Target, the MGS-like domain of the carbamoyl phosphate synthase large chain from Leuconostoc citreum: IKVPQYGNVLFTVADADKAEAINLAKRFNNLGFALFATSGTGAHFAEQNLPVDILDKIAESDNNSVAALRSQRLQVVINTTQADDRAESDGRLIRNAAIENAVPLFTALDTVSAFLDVLESRSFTVNEMK

Starting design, an 87-residue minibinder: GRRVRRELRLENGVATVTVEDGEAVATVFPLPNPDDPDKIDLDVVVVNVLPDGEDDYESLLFVFDADDNLVYPFLPPEYDYEVRIIN

In silico complex, binder last:
Amino acid sequence: IKVPQYGNVLFTVADADKAEAINLAKRFNNLGFALFATSGTGAHFAEQNLPVDILDKIAESDNNSVAALRSQRLQVVINTTQADDRAESDGRLIRNAAIENAVPLFTALDTVSAFLDVLESRSFTVNEMK
Amino acid sequence: GRRVRRELRLENGVATVTVEDGEAVATVFPLPNPDDPDKIDLDVVVVNVLPDGEDDYESLLFVFDADDNLVYPFLPPEYDYEVRIIN
């Protein structure tokens, strides 16, 4: 698994996390990642003028998050769940697909922030060394 | 909570994780040198842990340098997790 200069990151986060996810998504975008999201998260991103590609519910379309994971279109998955998400089957399927296909899965936004801190330190080095 | 023992093995850029209970998977995200993409400066290891009886993964982050030294562990504060680095 290699880190491309540009990659694809999927956000599918609980409502309580959507505001912080915006700030993290901007950081990914600044590093050259393309943003993907499920519809609820993507609508929130679009309200903030972030360019985002929407992936559909698994039952509704071949253009869904599990298909994207199975075809290695996604390099990072960010999925957070609320205490009452017992019924959301797409989240569980997305988590399992990420693991099965060796795609890094983050389930907490402070861990994502730490990951971005690391990437940003290397990105600064690239710009300075050119 | 209970301390659950986990071992993270890093060998030749490949990470494996073993757990006493549940499942865990390690994924390596290599960060190449910006001037030489064949040279890896850091390995970012994401460990996903699924304790027995749970259906939500927890994510742990470890960063290793080119000599496989641990330079950054990030463990969620609510998780009682012991990690042993082998190698």

The site on the target included a loop running from Ala102 to Thr107 and a helical face carrying Ala114, Phe115, Val118, Leu119 and Arg122. The starting binder lay against it mainly through strands 3 to 6. All structures and binding changes described here were predicted by a computational model and were not observed in experiments. Each variant was made from, and compared with, the best design up to that point, called the template.

## Variant 1: V44F

Introduced into this binder, V44F was a predicted improvement for binding. On binder strand 4, Val44 had touched only the target's Phe115, whereas phenylalanine also reached Val118 and Leu119. The larger ring probably covered this hydrophobic helical face more fully. Binder Thr27 and Leu31 also gained contacts, with target Val103 and Tyr6 respectively. This variant became the template.

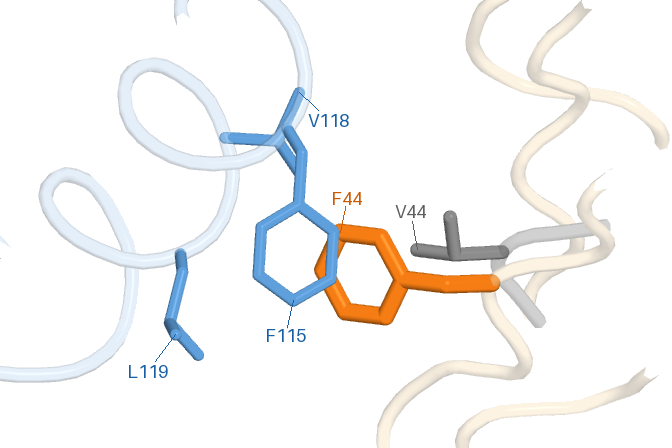
V44F beside target Phe115, Val118 and Leu119, with the old side chain in gray, the new one in orange and target residues in blue. Only one of the repeated predictions is pictured each time, with dashes for its possible hydrogen bonds; a bond that most other predictions lack is treated as absent in the text.

## Variant 2: N33D

Predicted binding after N33D was about the same. Neither asparagine nor aspartate at this binder loop position made lasting contact with the target, so the added charge presumably had little to act on. The change was not kept.

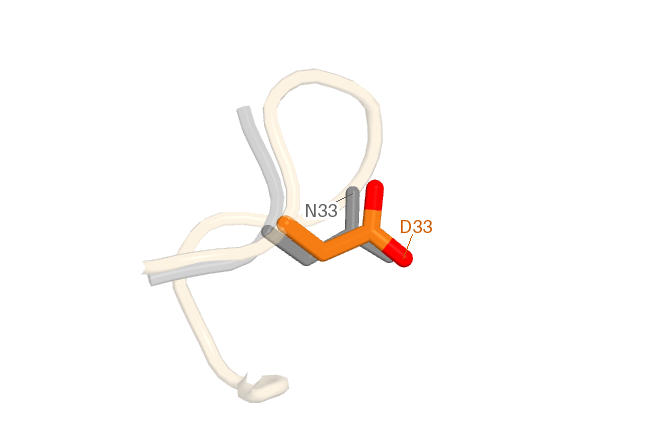
N33D, with no target residue near enough to be drawn.

## Variant 3: D41E

Our model estimated that D41E left binding essentially unchanged. Asp41, on binder strand 4, had formed a salt bridge with target Arg122. The longer glutamate preserved that bridge and also rested against the arginine, while binder Ser59 lost its hydrogen bond to the backbone of target Leu105. Either acid seemed able to pair with the arginine, and the template kept aspartate.

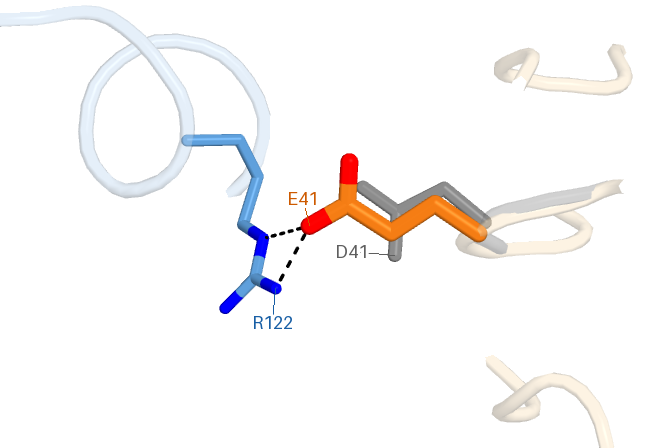
D41E beside target Arg122.

## Variant 4: T27L and Y57F

Introduced together, T27L and Y57F were a major setback for predicted binding. Thr27, on binder strand 3, had fitted against target Ala102, Val103 and Pro104. Tyr57, in a binder loop, had lain against target Arg95 and Ile99 and hydrogen-bonded to Thr107 through its backbone. The variant could not be placed reliably on the target, leaving its contacts unknown. Leucine may have crowded the target loop, or either lost hydroxyl may have mattered. Both changes were dropped.

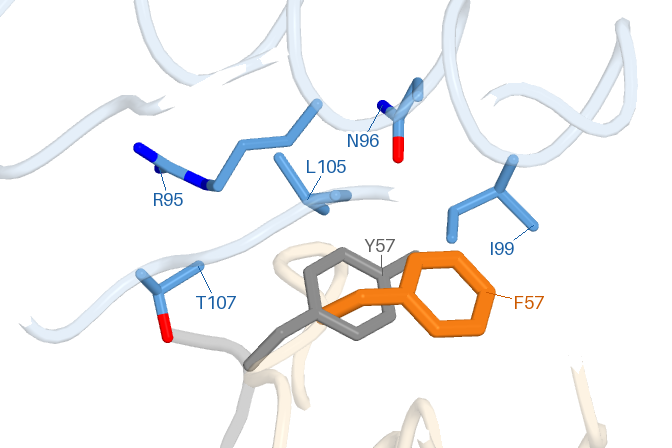
Y57F with target Arg95, Asn96, Ile99, Leu105 and Thr107.

## Variant 5: T27S and F44V

Modelled binding after T27S and F44V was weaker. Binder Ser27, lacking threonine's methyl group, kept contact with target Pro104 but lost Ala102 and Val103. Returning binder position 44 to valine gave up target Val118 and Leu119. That reversal undid the change in variant 1 and probably contributed, but the share due to serine could not be separated. The template stayed as it was.

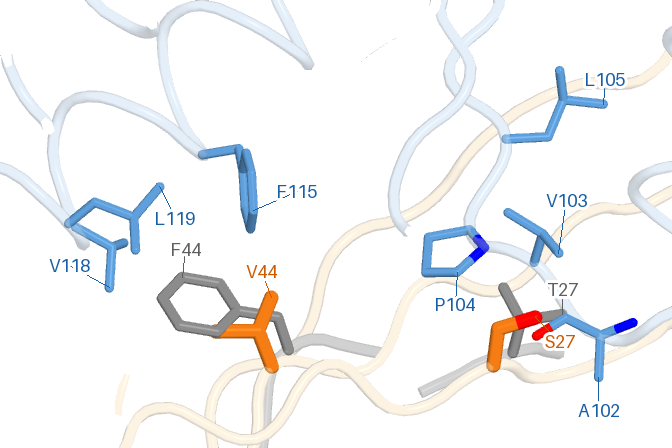
T27S and F44V with target Ala102 to Leu105, Phe115, Val118 and Leu119.

## Variant 6: V46R and Y72H

Our model estimated that V46R with Y72H greatly diminished binding. Val46, on binder strand 4, had sat against target Pro104 and Phe106, and Tyr72, on strand 6, against target Ala114 and Val118. No dependable bound arrangement emerged for the variant. A long, charged arginine would plausibly fit poorly in the nonpolar space that valine occupied, although the smaller histidine ring could also have played a part. Neither change was kept.

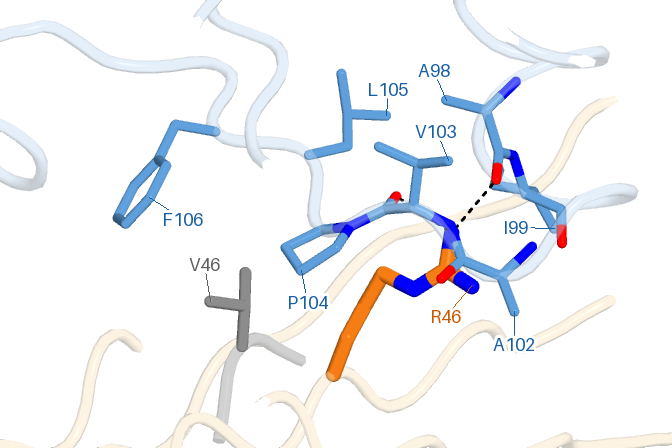
V46R with target Ala98, Ile99 and Ala102 to Phe106.

## Variant 7: S59F

On binder strand 5, S59F was a large predicted setback for binding. Ser59 had nestled against target Phe106 and made hydrogen bonds to the backbones of Leu105 and Thr107 and to the Thr107 side chain. Phenylalanine replaced all this with a contact to target Thr111. The backbone hydrogen bond from binder Tyr57 to target Thr107 also disappeared, suggesting that the ring disturbed the close polar fit along the loop. The template kept serine.

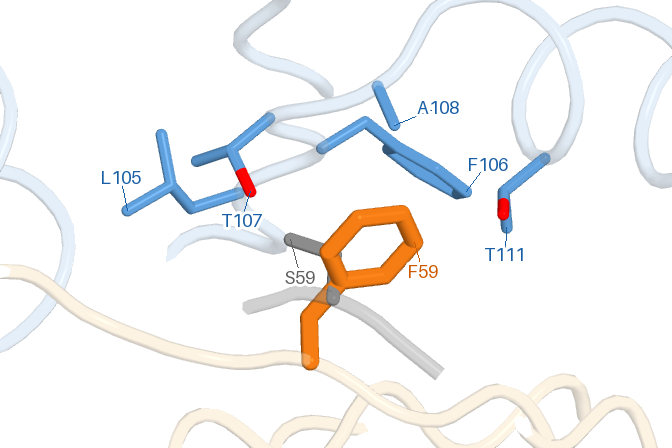
S59F with target Leu105 to Ala108 and Thr111.

## Variant 8: S59Y

Computed binding after S59Y was much weaker. Tyrosine touched target Ala108 and Thr111 but made none of serine's hydrogen bonds, and binder Tyr57 again lost its backbone bond to target Thr107. A hydroxyl at the far end of a ring apparently could not stand in for one close to the main chain. The change was discarded.

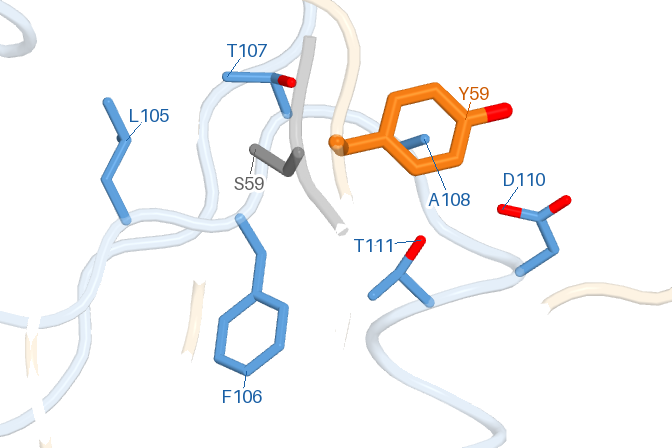
S59Y with target Leu105 to Ala108, Asp110 and Thr111.

## Variant 9: F29Y and N48D

Our model estimated that F29Y with N48D boosted binding. On binder strand 3, Tyr29 met the same target residues as phenylalanine had: Phe33, Gln75, Val76 and Phe115. On binder strand 4, Asp48 stayed against target Ile99 and Leu105 but lost asparagine's hydrogen bond to the Leu105 backbone. Binder Phe74 also lost touch with target Ala114. These contacts did not explain the gain, and neither change could be credited alone. Both entered the template.

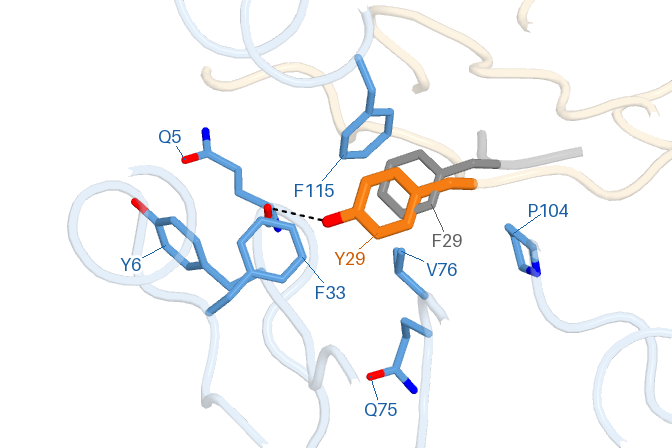
F29Y among target residues including Tyr6, Phe33, Gln75, Val76 and Phe115.

## Variant 10: S59D and Y72L

Introduced as a pair, S59D and Y72L were a severe setback for modelled binding. Binder Asp59 hydrogen-bonded to target Thr107 and Ala108, but lacked serine's bond to Leu105. Binder Leu72 retained tyrosine's contacts with target Ala114 and Val118. Burying a negative charge against the loop may have been costly, though the loss of the aromatic ring could not be excluded as a cause. The pair was not carried forward.

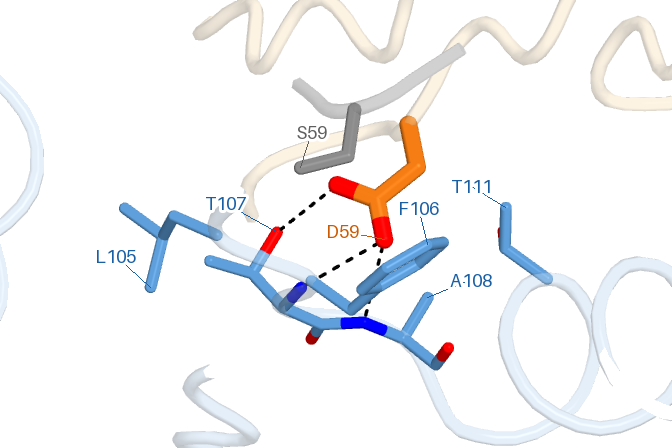
S59D with target Leu105 to Ala108 and Thr111.

## Variant 11: D41W

Binding after D41W was predicted to be weaker. Tryptophan lay against target Arg122 but could not form aspartate's salt bridge. Binder Ser59 also lost its bond to the target Leu105 backbone, but that had happened with D41E at no clear cost, so the missing charge pair was the likelier reason. The template kept Asp41.

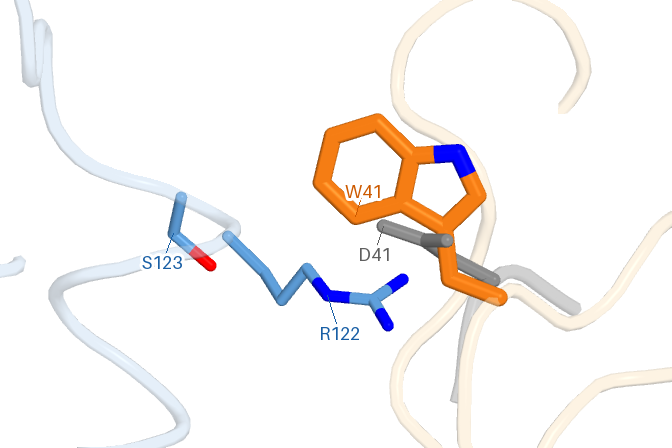
D41W beside target Arg122 and Ser123.

## Variant 12: R6L

Our model estimated that R6L strengthened binding. Neither arginine nor leucine at this position on binder strand 1 touched the target consistently. Elsewhere, binder Phe74 regained its contact with target Ala114. An indirect effect through the binder's fold or charge was possible, but the contacts gave no clear explanation. This variant became the template.

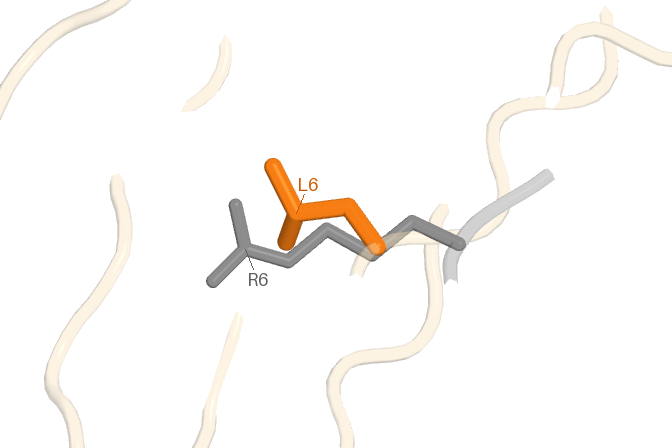
R6L, with no target residue close enough to be shown.

## Variant 13: F74E

On binder strand 6, F74E was a roughly neutral change for predicted binding. Phe74 had rested on target Asp110, Thr111 and Ala114, whereas glutamate found no steady partner. Binder Ser59 lost a backbone hydrogen bond to target Thr111, and binder Asp56 gained a salt bridge with target Arg95. Either the ring contributed little or the new bridge offset its loss. The template was unchanged.

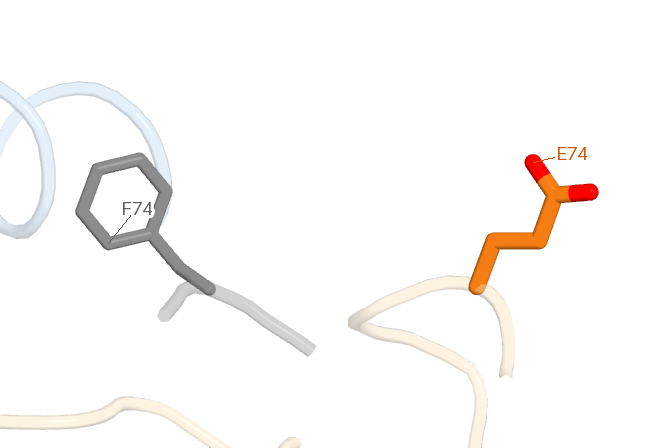
F74E, with the old binder laid onto the new pose and no target residue near enough to be drawn.

## Variant 14: L61A

Modelled binding after L61A was far weaker. Leu61, on binder strand 5, had pressed against target Ala114 and Phe115, while alanine only grazed Thr111. The binder shifted on the target, and despite some new contacts, its Thr27, Tyr29 and Leu31 parted from target Ala102, Phe33 and Tyr6 respectively. Leucine's hydrophobic bulk probably helped seat the whole sheet against the helix, and it stayed in the template.

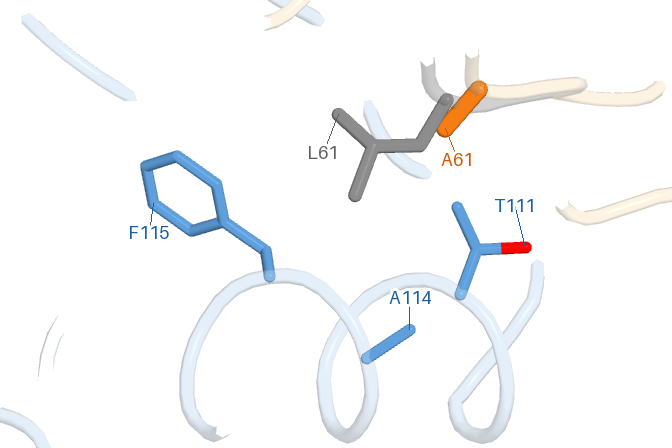
L61A with target Thr111, Ala114 and Phe115.

## Variant 15: D55S

Our model estimated that D55S made little difference to binding. This binder loop position had no persistent target contact as either aspartate or serine, consistent with its charge being unimportant to the interface. The change was not adopted.

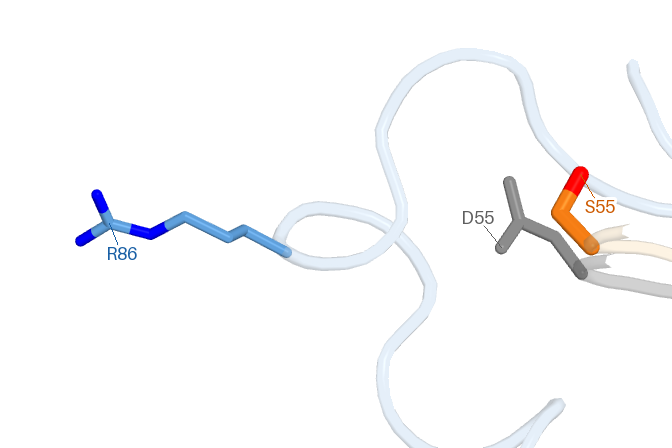
D55S with target Arg86.

## Variant 16: S59N

Introduced into the template, S59N was about neutral for computed binding. Asparagine stayed against target Phe106 and hydrogen-bonded to the backbones of Thr107 and Ala108, where serine had used Leu105 and Thr107. Among other adjustments, binder Thr27 picked up a bond to the target Leu105 backbone, and binder Asp48 formed a salt bridge with target Arg95. A compact, uncharged polar side chain thus seemed able to preserve the fit along the loop. With no gain predicted, serine was retained.

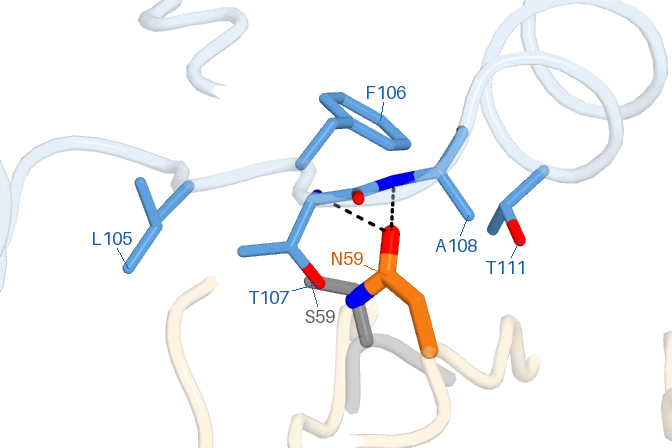
S59N with target Leu105 to Ala108 and Thr111.

## Variant 17: V63M

Predicted binding after V63M was weaker. On binder strand 5, methionine touched target Val118 just as valine had. However, binder Tyr72 lost its contacts with target Ala114 and Val118, and binder Tyr29 lost target Gln75. The longer side chain may have displaced Tyr72 without adding a partner of its own. The change was dropped.

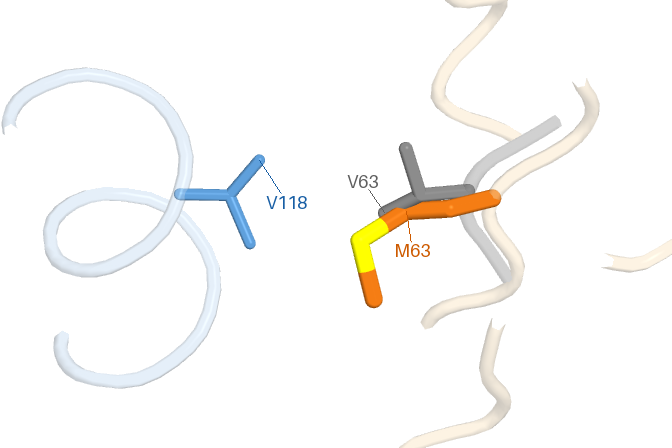
V63M beside target Val118.

## Variant 18: S59W and P76S

Our model estimated that S59W with P76S sharply diminished binding. Binder Ser59 had been hydrogen-bonded along the target loop, while Pro76, in a binder loop, had only brushed target Thr111. The predicted complex was too uncertain to assign new contacts. A poor fit for tryptophan would agree with S59F and S59Y, although losing proline's rigidity may have added to the effect. Neither change was kept.

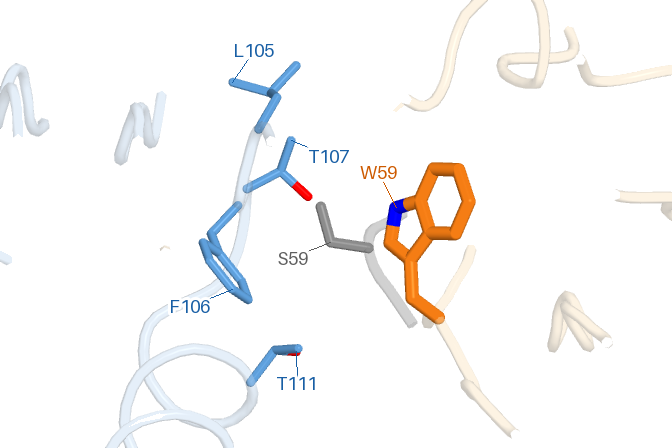
S59W, with the variant laid onto the earlier design's pose, beside target Leu105, Phe106, Thr107 and Thr111.

## The final design

The best design overall was variant 12, carrying R6L, F29Y, V44F and N48D: GRRVRLELRLENGVATVTVEDGEAVATVYPLPNPDDPDKIDLDFVVVDVLPDGEDDYESLLFVFDADDNLVYPFLPPEYDYEVRIIN

It was predicted to bind far better than the starting design, and its interface was modelled with confidence. In this final complex, binder Tyr29 also touched target Tyr6 and hydrogen-bonded to its backbone, a possible benefit of the added hydroxyl.

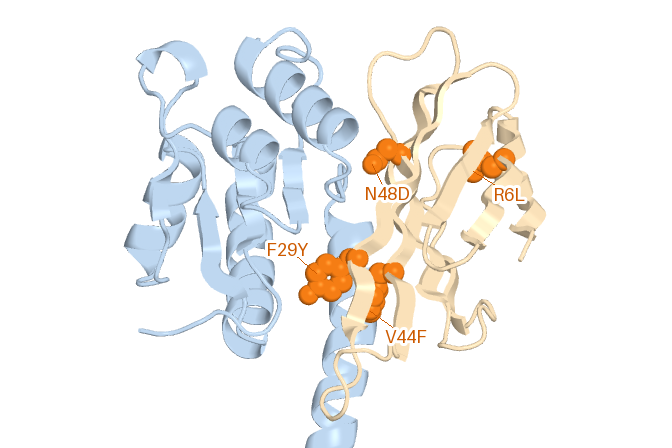
The whole final complex, with the target in pale blue, the binder in pale orange and side chains that differ from the start as orange spheres.

## What the target wants from a binder

The predictions favored hydrophobic cover of the target's helical face at Ala114, Phe115, Val118 and Leu119. On the binder, this meant phenylalanine over valine at 44, leucine over alanine at 61, and compact valine over methionine at 63. Beside that patch, they favored aspartate or glutamate at binder position 41 to pair with target Arg122.

Along the target loop, they favored a small, uncharged hydrogen-bonding residue at binder position 59, either serine or asparagine. Binder Thr27, Val46, Tyr57 and Tyr72 looked worth keeping, though each was altered only alongside another change, and Tyr29 and Asp48 were supported only as a pair. Binder Leu6 helped without steady target contact, while positions 33, 55 and 74 tolerated the replacements tried.

The clearest things to avoid were an aromatic ring at binder position 59 and trimming Leu61 to alanine, followed by giving up the salt bridge at 41. With less certainty, the predictions also argued against placing a charge against the target loop from binder position 46 or 59.